# A minibinder against the copper resistance protein CopC

The target is the copper resistance protein CopC from Alphaproteobacteria.

Target sequence: MNGLTSMNRLAFARYLTIALLTGVTTLYLAAAAMAHSPLSKSMPADGETVSSTPAELQLQFRGEAKLVKLSLSQDGTDIPLGDSHLMQIATQHVVALPALSAGSFEVRWRALSADGHVIKGNFDFTVGE

Starting binder sequence: QSYAENLRKLEEILEKEPGALEIYEIFKAQMRKKGLTDTGSPEFIAKAYKFMKDLYLEPGEQQ

Computed backbone of the complex, before any changes:
Amino acid sequence: MNGLTSMNRLAFARYLTIALLTGVTTLYLAAAAMAHSPLSKSMPADGETVSSTPAELQLQFRGEAKLVKLSLSQDGTDIPLGDSHLMQIATQHVVALPALSAGSFEVRWRALSADGHVIKGNFDFTVGE
Amino acid sequence: QSYAENLRKLEEILEKEPGALEIYEIFKAQMRKKGLTDTGSPEFIAKAYKFMKDLYLEPGEQQ
Repeated sequence: MNGLTSMNRLAFARYLTIALLTGVTTLYLAAAAMAHSPLSKSMPADGETVSSTPAELQLQFRGEAKLVKLSLSQDGTDIPLGDSHLMQIATQHVVALPALSAGSFEVRWRALSADGHVIKGNFDFTVGE
Repeated sequence: QSYAENLRKLEEILEKEPGALEIYEIFKAQMRKKGLTDTGSPEFIAKAYKFMKDLYLEPGEQQ
């Protein structure tokens, strides 16, 4: 019978509370970032349909950021980009792309701002035939 | 429990993600400026895992 001690239940409740608050806080920060995105623009632009395959992605931040992770997927399938573009501090990041087929793409990005905060987001684009 | 799980998950990120060791050094430097220097403490490991998780793992995935 675990029941035991009020200290065990209190410790469990504290961990549960901390885990819940951490999850809610992370969700709020992600939503706030999307509303006031530190990414000022991208090429392709979010939601853009381009008529020809882009040779590169361009990510423009409002301030200097170290790009830590960048992923590209088409219809849920990851497209490898290598890592030569990562760990650079800049306001604009240019990332070469492999040859892409027509379809819908999602870009997910993670960066560290100059003042040490985690910033993250995503955008989508479509390549027409 | 929670400590051991946080430590294991932190170590997994550090082993698997390119550049993660450099990012971890940046995190440690940030914590030193805030007076958190015991890198083995449960508080430090939890903060480190949260920081690295937010950078490297899918947020929605954010549970």

All structures and binding effects described here were computed, and none was measured.

## Helix 2 and the binder's loops

The first mutant combined P18A, E22Q and Q30K. In the binder, loop residue P18 grazed the target's D83. On helix 2, E22 formed a salt bridge with target K66 and rested against M87, while Q30 hydrogen-bonded to the backbone of target G116. The mutant was predicted to bind more weakly than the starting design. A18 still grazed D83 and Q22 kept the M87 contact, but the salt bridge was gone, and K30 only brushed G116 and H117. Losing these polar links probably mattered, although nearby packing also shifted.

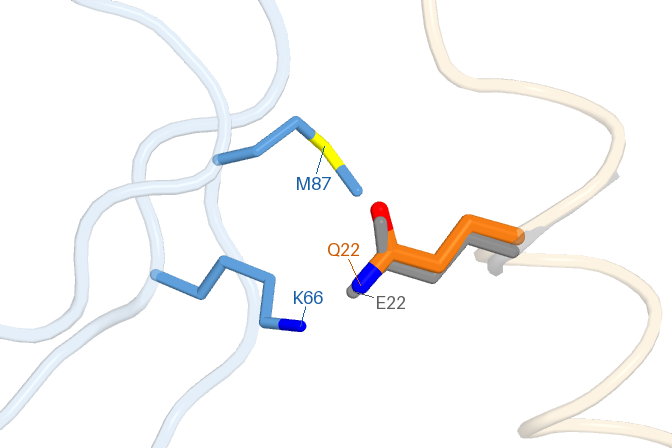
E22Q beside target K66 and M87, with the old side chain in gray, the new one in orange and target residues in blue. Throughout, dashed lines are the polar contacts of just the one model drawn; the description keeps to bonds found in a majority of the models.

E22A was next paired with E58K. Besides E22's link to K66, this involved the binder's E58, in the loop after helix 3, which formed salt bridges with target R108 and R110. Predicted binding was again weaker. A22 hardly reached M87, and K58 made no lasting contact. A lysine facing arginines is likely to be repelled, but either substitution could have caused the loss.

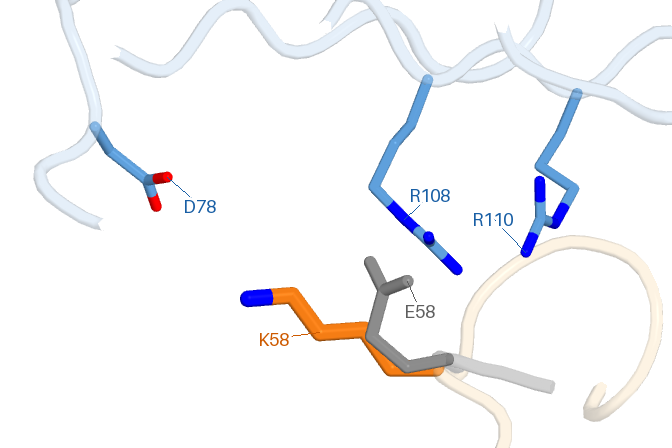
E58K with target D78, R108 and R110.

I23F, tested alone, changed a helix 2 residue that lay against target M87. This mutant was predicted to bind much more weakly, and the model could not place it on the target with confidence. A rigid aromatic ring may be too bulky for the space isoleucine occupied.

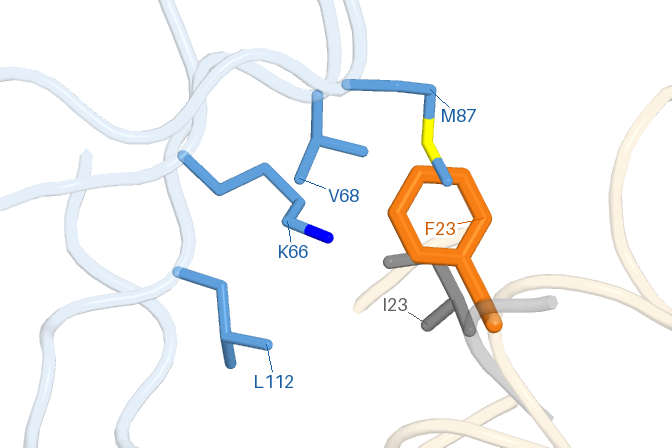
I23F with target K66, V68, M87 and L112.

## Helix 3 and the hydrophobic patch

F51T, Y56R and P59I came together. On binder helix 3, F51 covered target L112 and V118, and Y56 lay against V68 while making a backbone hydrogen bond with K69. Loop residue P59 only skimmed target R110. Predicted binding became far weaker, with no reliable bound arrangement. Plausibly, threonine was too small to cover the hydrophobic surface, and arginine brought positive charge close to K69. Their separate effects are unknown.

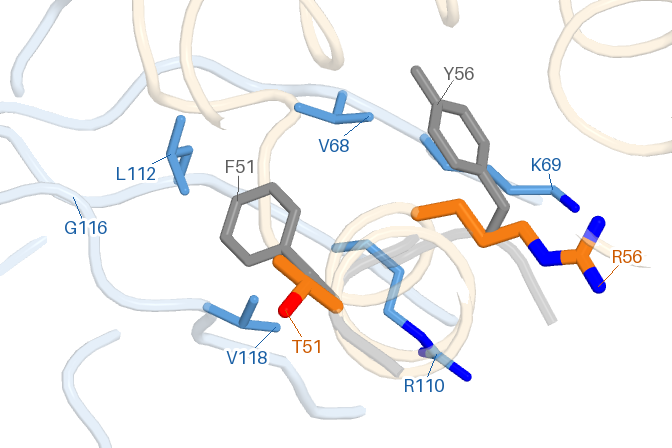
F51T and Y56R, overlaid on the earlier design's pose, with target V68, K69, R110, L112, G116 and V118.

The single substitution L55F enlarged a helix 3 residue that sat against target V68 and V118. The prediction was for much weaker binding. F55 kept those contacts and also reached R110 and A111, so the contacts alone do not explain the loss. The ring may have fitted awkwardly where leucine fitted well. Touching more residues does not necessarily improve an interface.

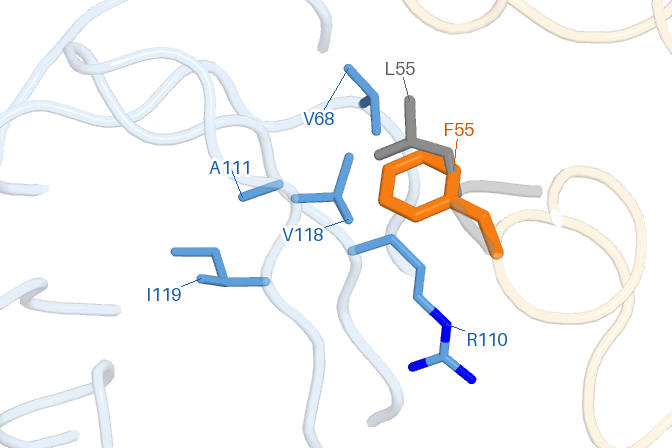
L55F with target V68, R110, A111, V118 and I119.

Another mutant joined I23M with Y56F, at the binder positions resting on target M87 and V68, respectively. It was predicted to bind more tightly and became the best design so far, so later mutants carried both substitutions. M23 reached K66, V68 and L112 as well as M87, while F56 kept the tyrosine's contacts. Elsewhere in the binder, D54 gained a salt bridge with target K120, and I26 eased away from L112. Flexible methionine may follow this surface better than isoleucine or phenylalanine, though its effect was not separated from that of Y56F.

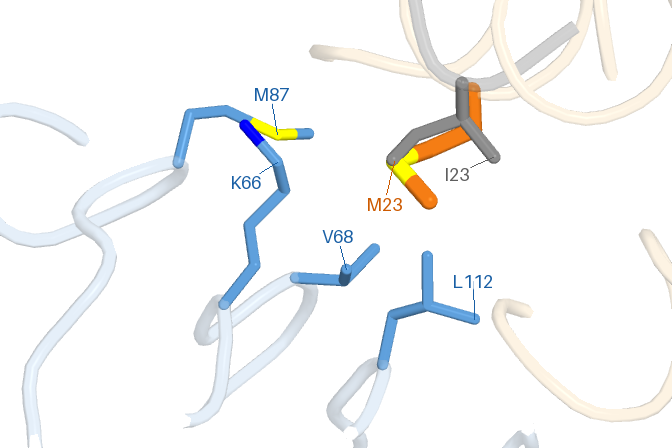
I23M with target K66, V68, M87 and L112.

L55Q and F56W then altered neighboring binder residues, both in contact with target V68, with L55 also on V118. Compared with the best design so far, this mutant was predicted to bind far more weakly, and its position on the target was uncertain. Glutamine would put a polar amide against the valines, and tryptophan might crowd the site.

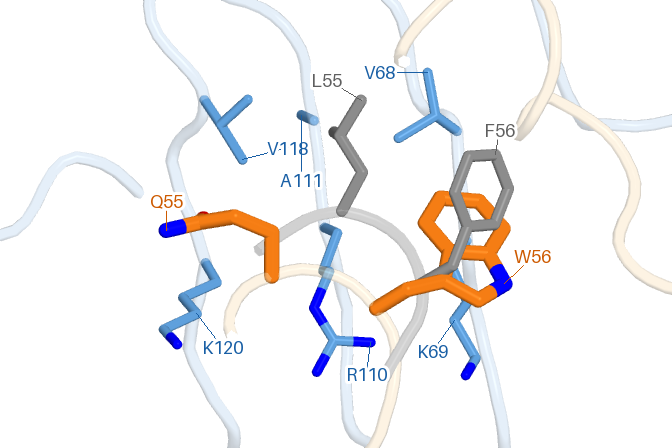
L55Q and F56W with target V68, K69, R110, A111, V118 and K120.

## The acidic side chains

E58D shortened the binder side chain that paired with target R108 and R110, while keeping its charge. The mutant was predicted to bind about as tightly as the best design so far, and E58 was retained. D58 still formed a salt bridge with R108, but no longer with R110. This suggests that an acid here need not reach both arginines.

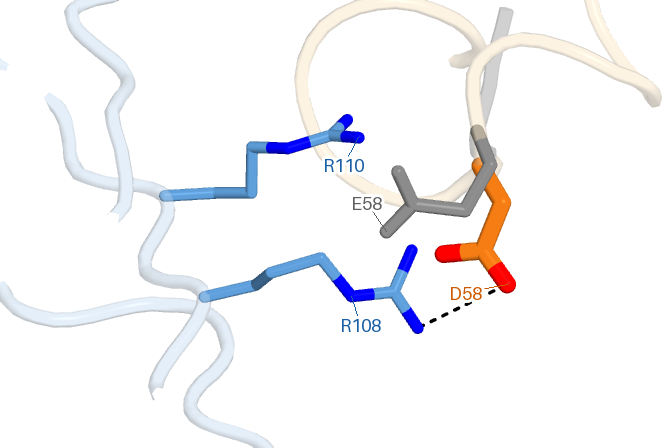
E58D with target R108 and R110.

E17D, E22R and L57I were tried as a set. The binder's loop residue E17 formed a salt bridge with target K69, E22 paired with K66, and loop residue L57 made a backbone hydrogen bond with R110. Much weaker binding was predicted, and no dependable complex emerged. Placing arginine opposite K66 is a likely cause, although the shorter acid at 17 or the branched isoleucine at 57 could have contributed.

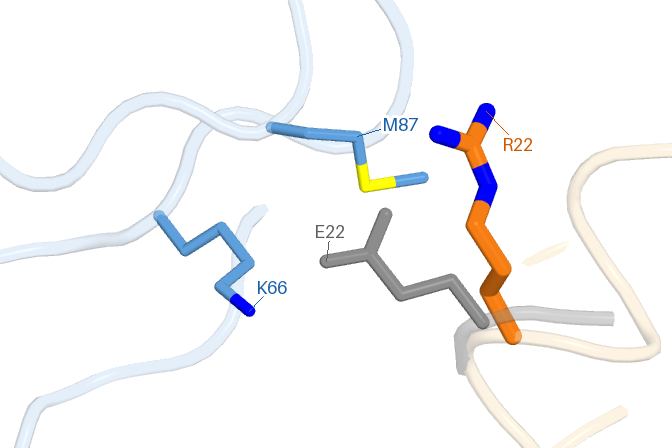
E22R with target K66 and M87.

E22S changed only the binder glutamate that met target K66 and M87. It was predicted to bind much more weakly. Serine held no stable contact with the target, suggesting that glutamate supplied both a useful charge and the length to reach M87. The contacts do not explain why this loss exceeded that of the E22A and E58K mutant, which was made from the starting design.

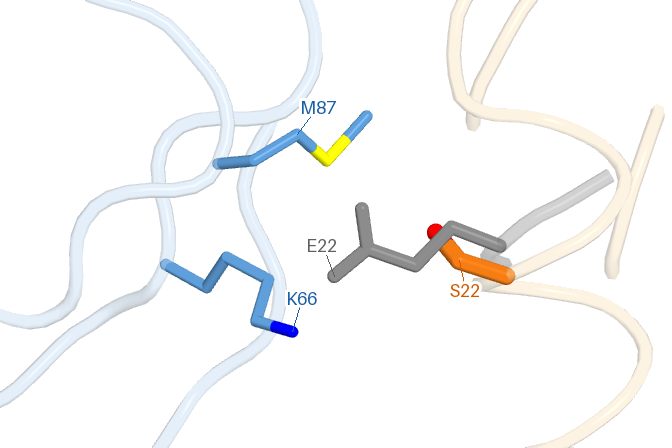
E22S with target K66 and M87.

## Across helices 2 and 3

M23L and L55V exchanged hydrophobic residues on both helices. Binder M23 had spanned target K66, V68, M87 and L112, and L55 had covered V68 and V118. The pair was predicted to bind far more weakly. L23 only grazed V68, M87 and L112, whereas V55 kept leucine's partners. Binder F56 lost its packing on V68, and D54 and E58 lost their polar links to target R110. The shorter side chains may have changed how the whole binder sat, so being hydrophobic was apparently not enough.

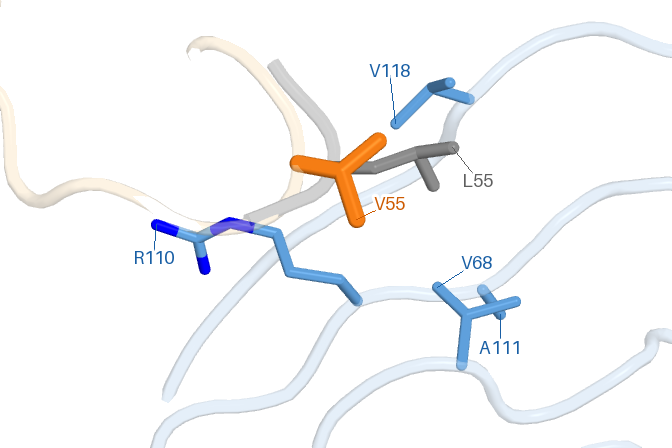
L55V with target V68, R110, A111 and V118.

The next mutant carried I26T, F56I and L57N. Binder I26, on helix 2, now only brushed target K66 and L112. F56 lay on V68, and the backbone hydrogen bonds at 56 and 57 went to K69 and R110. Predicted binding was much weaker, and the binder could not be confidently positioned. Removing the ring at 56 may have cost packing, while the polar replacements may have unsettled the binder's own fold.

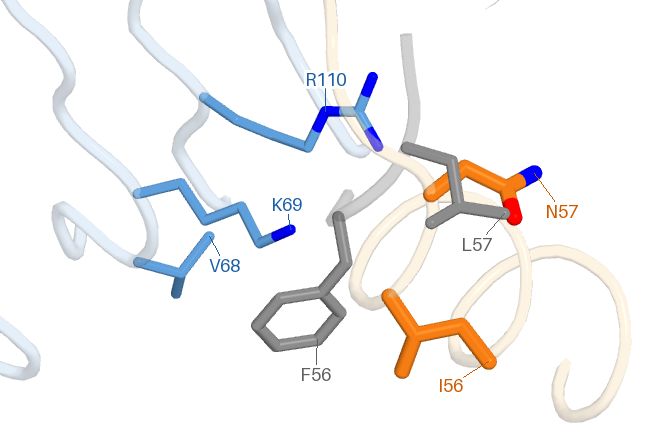
F56I and L57N with target V68, K69 and R110.

E17R, E22S and K53R changed the binder's partners for target K69 and K66, along with a helix 3 lysine that skimmed R110. This mutant too was predicted to bind far more weakly, with no trustworthy bound structure. Reversing the charge opposite K69 seems unfavorable, but E22S had already caused a large loss alone, so little can be concluded about the other substitutions.

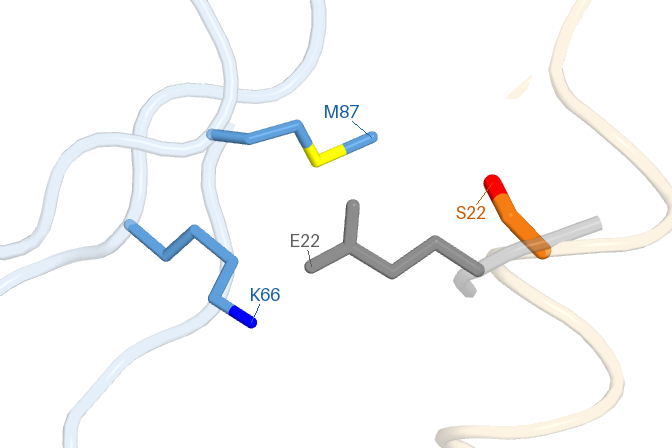
E22S with target K66 and M87.

F51W, D54L and L57F followed. Binder F51 rested on target L112 and V118. D54, on helix 3, touched V118 and formed a salt bridge with K120, and both D54 and L57 made backbone hydrogen bonds with R110. The outcome was much weaker predicted binding. The new residues preserved these contacts except for the K120 salt bridge, which leucine cannot form. That loss may be responsible, but the larger rings could also have strained the fit.

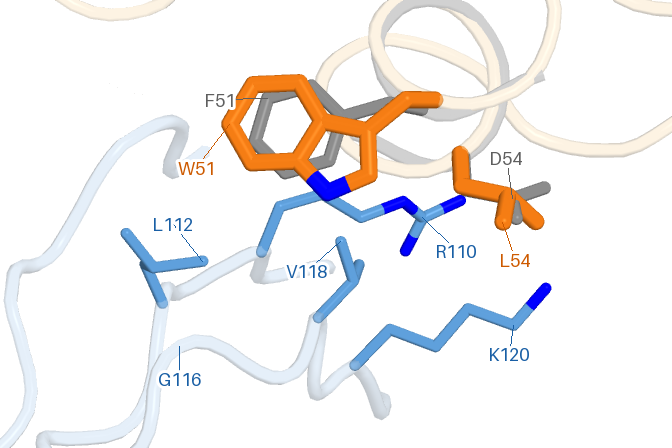
D54L and F51W with target R110, L112, G116, V118 and K120.

## The periphery

E11K and E15K were combined with Q30M. The binder's E11 and E15, on helix 1, had no persistent target contact, while Q30 hydrogen-bonded to the backbone of target G116. The mutant was predicted to bind more tightly, and all three substitutions were carried forward. M30 lay against G116, and neither lysine engaged the target. Glycine leaves its backbone exposed, so nonpolar packing may serve well there. The lysines could also have acted indirectly, through helix stability or overall charge.

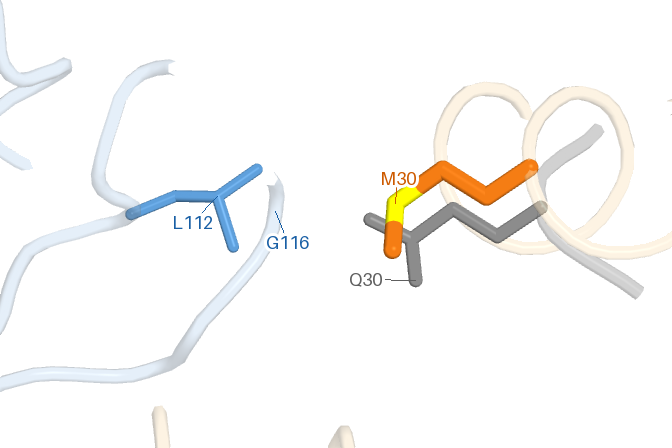
Q30M with target L112 and G116.

P18Y replaced a binder loop proline that by then made no regular contact with the target. Tighter binding was predicted, and the substitution was kept. Y18 settled against D83 and L86 in a target loop. Its large ring probably extended the interface onto surface that proline, or the alanine tried earlier, could barely reach.

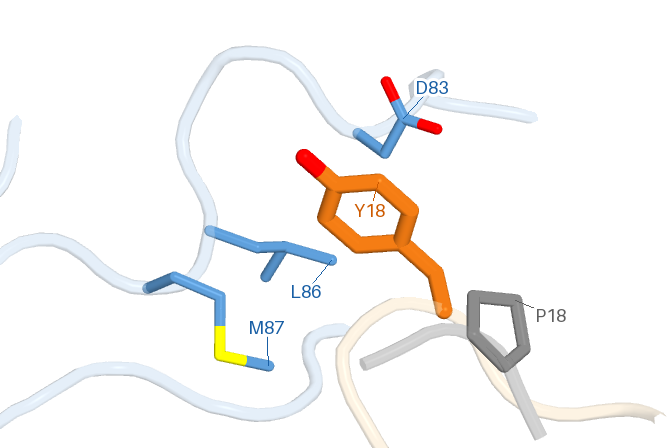
P18Y with target D83, L86 and M87.

## The whole interface

The best design overall carried E11K, E15K, P18Y, I23M, Q30M and Y56F. It was predicted to bind much more tightly than the starting design, with a confidently modelled interface.

Final binder sequence: QSYAENLRKLKEILKKEYGALEMYEIFKAMMRKKGLTDTGSPEFIAKAYKFMKDLFLEPGEQQ

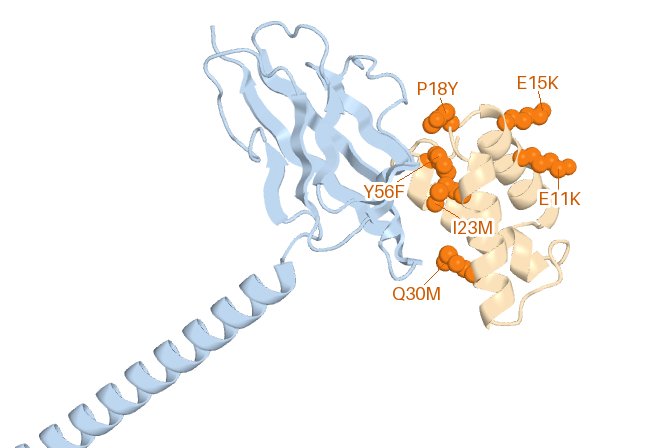
The final complex, with the target in pale blue, the binder in pale orange and side chains that differ from the start as orange spheres.

The predictions favor a closely fitted hydrophobic center over target V68, M87, L112 and V118. In the binder, this meant flexible methionine at 23, leucine at 55, and phenylalanine at 51 and 56. At the edges, they favor tyrosine at 18 against target D83 and L86 and, less certainly, methionine at 30 against G116.

Around that center, the target's basic residues appear to call for acids. Binder E22 opposite K66 has the strongest support. E17 opposite K69 and D54 opposite K120 look useful, but were changed only alongside other residues. Position 58 accepted glutamate or aspartate near R108. Backbone hydrogen bonds from binder positions 54, 56 and 57 to target K69 and R110 completed the modelled interface.

The clearest things to avoid are phenylalanine at 23 or 55 and serine at 22, each of which alone greatly weakened predicted binding. Combined substitutions also argue against positive charges facing the target's lysines and arginines, and against shorter or polar side chains in the hydrophobic center.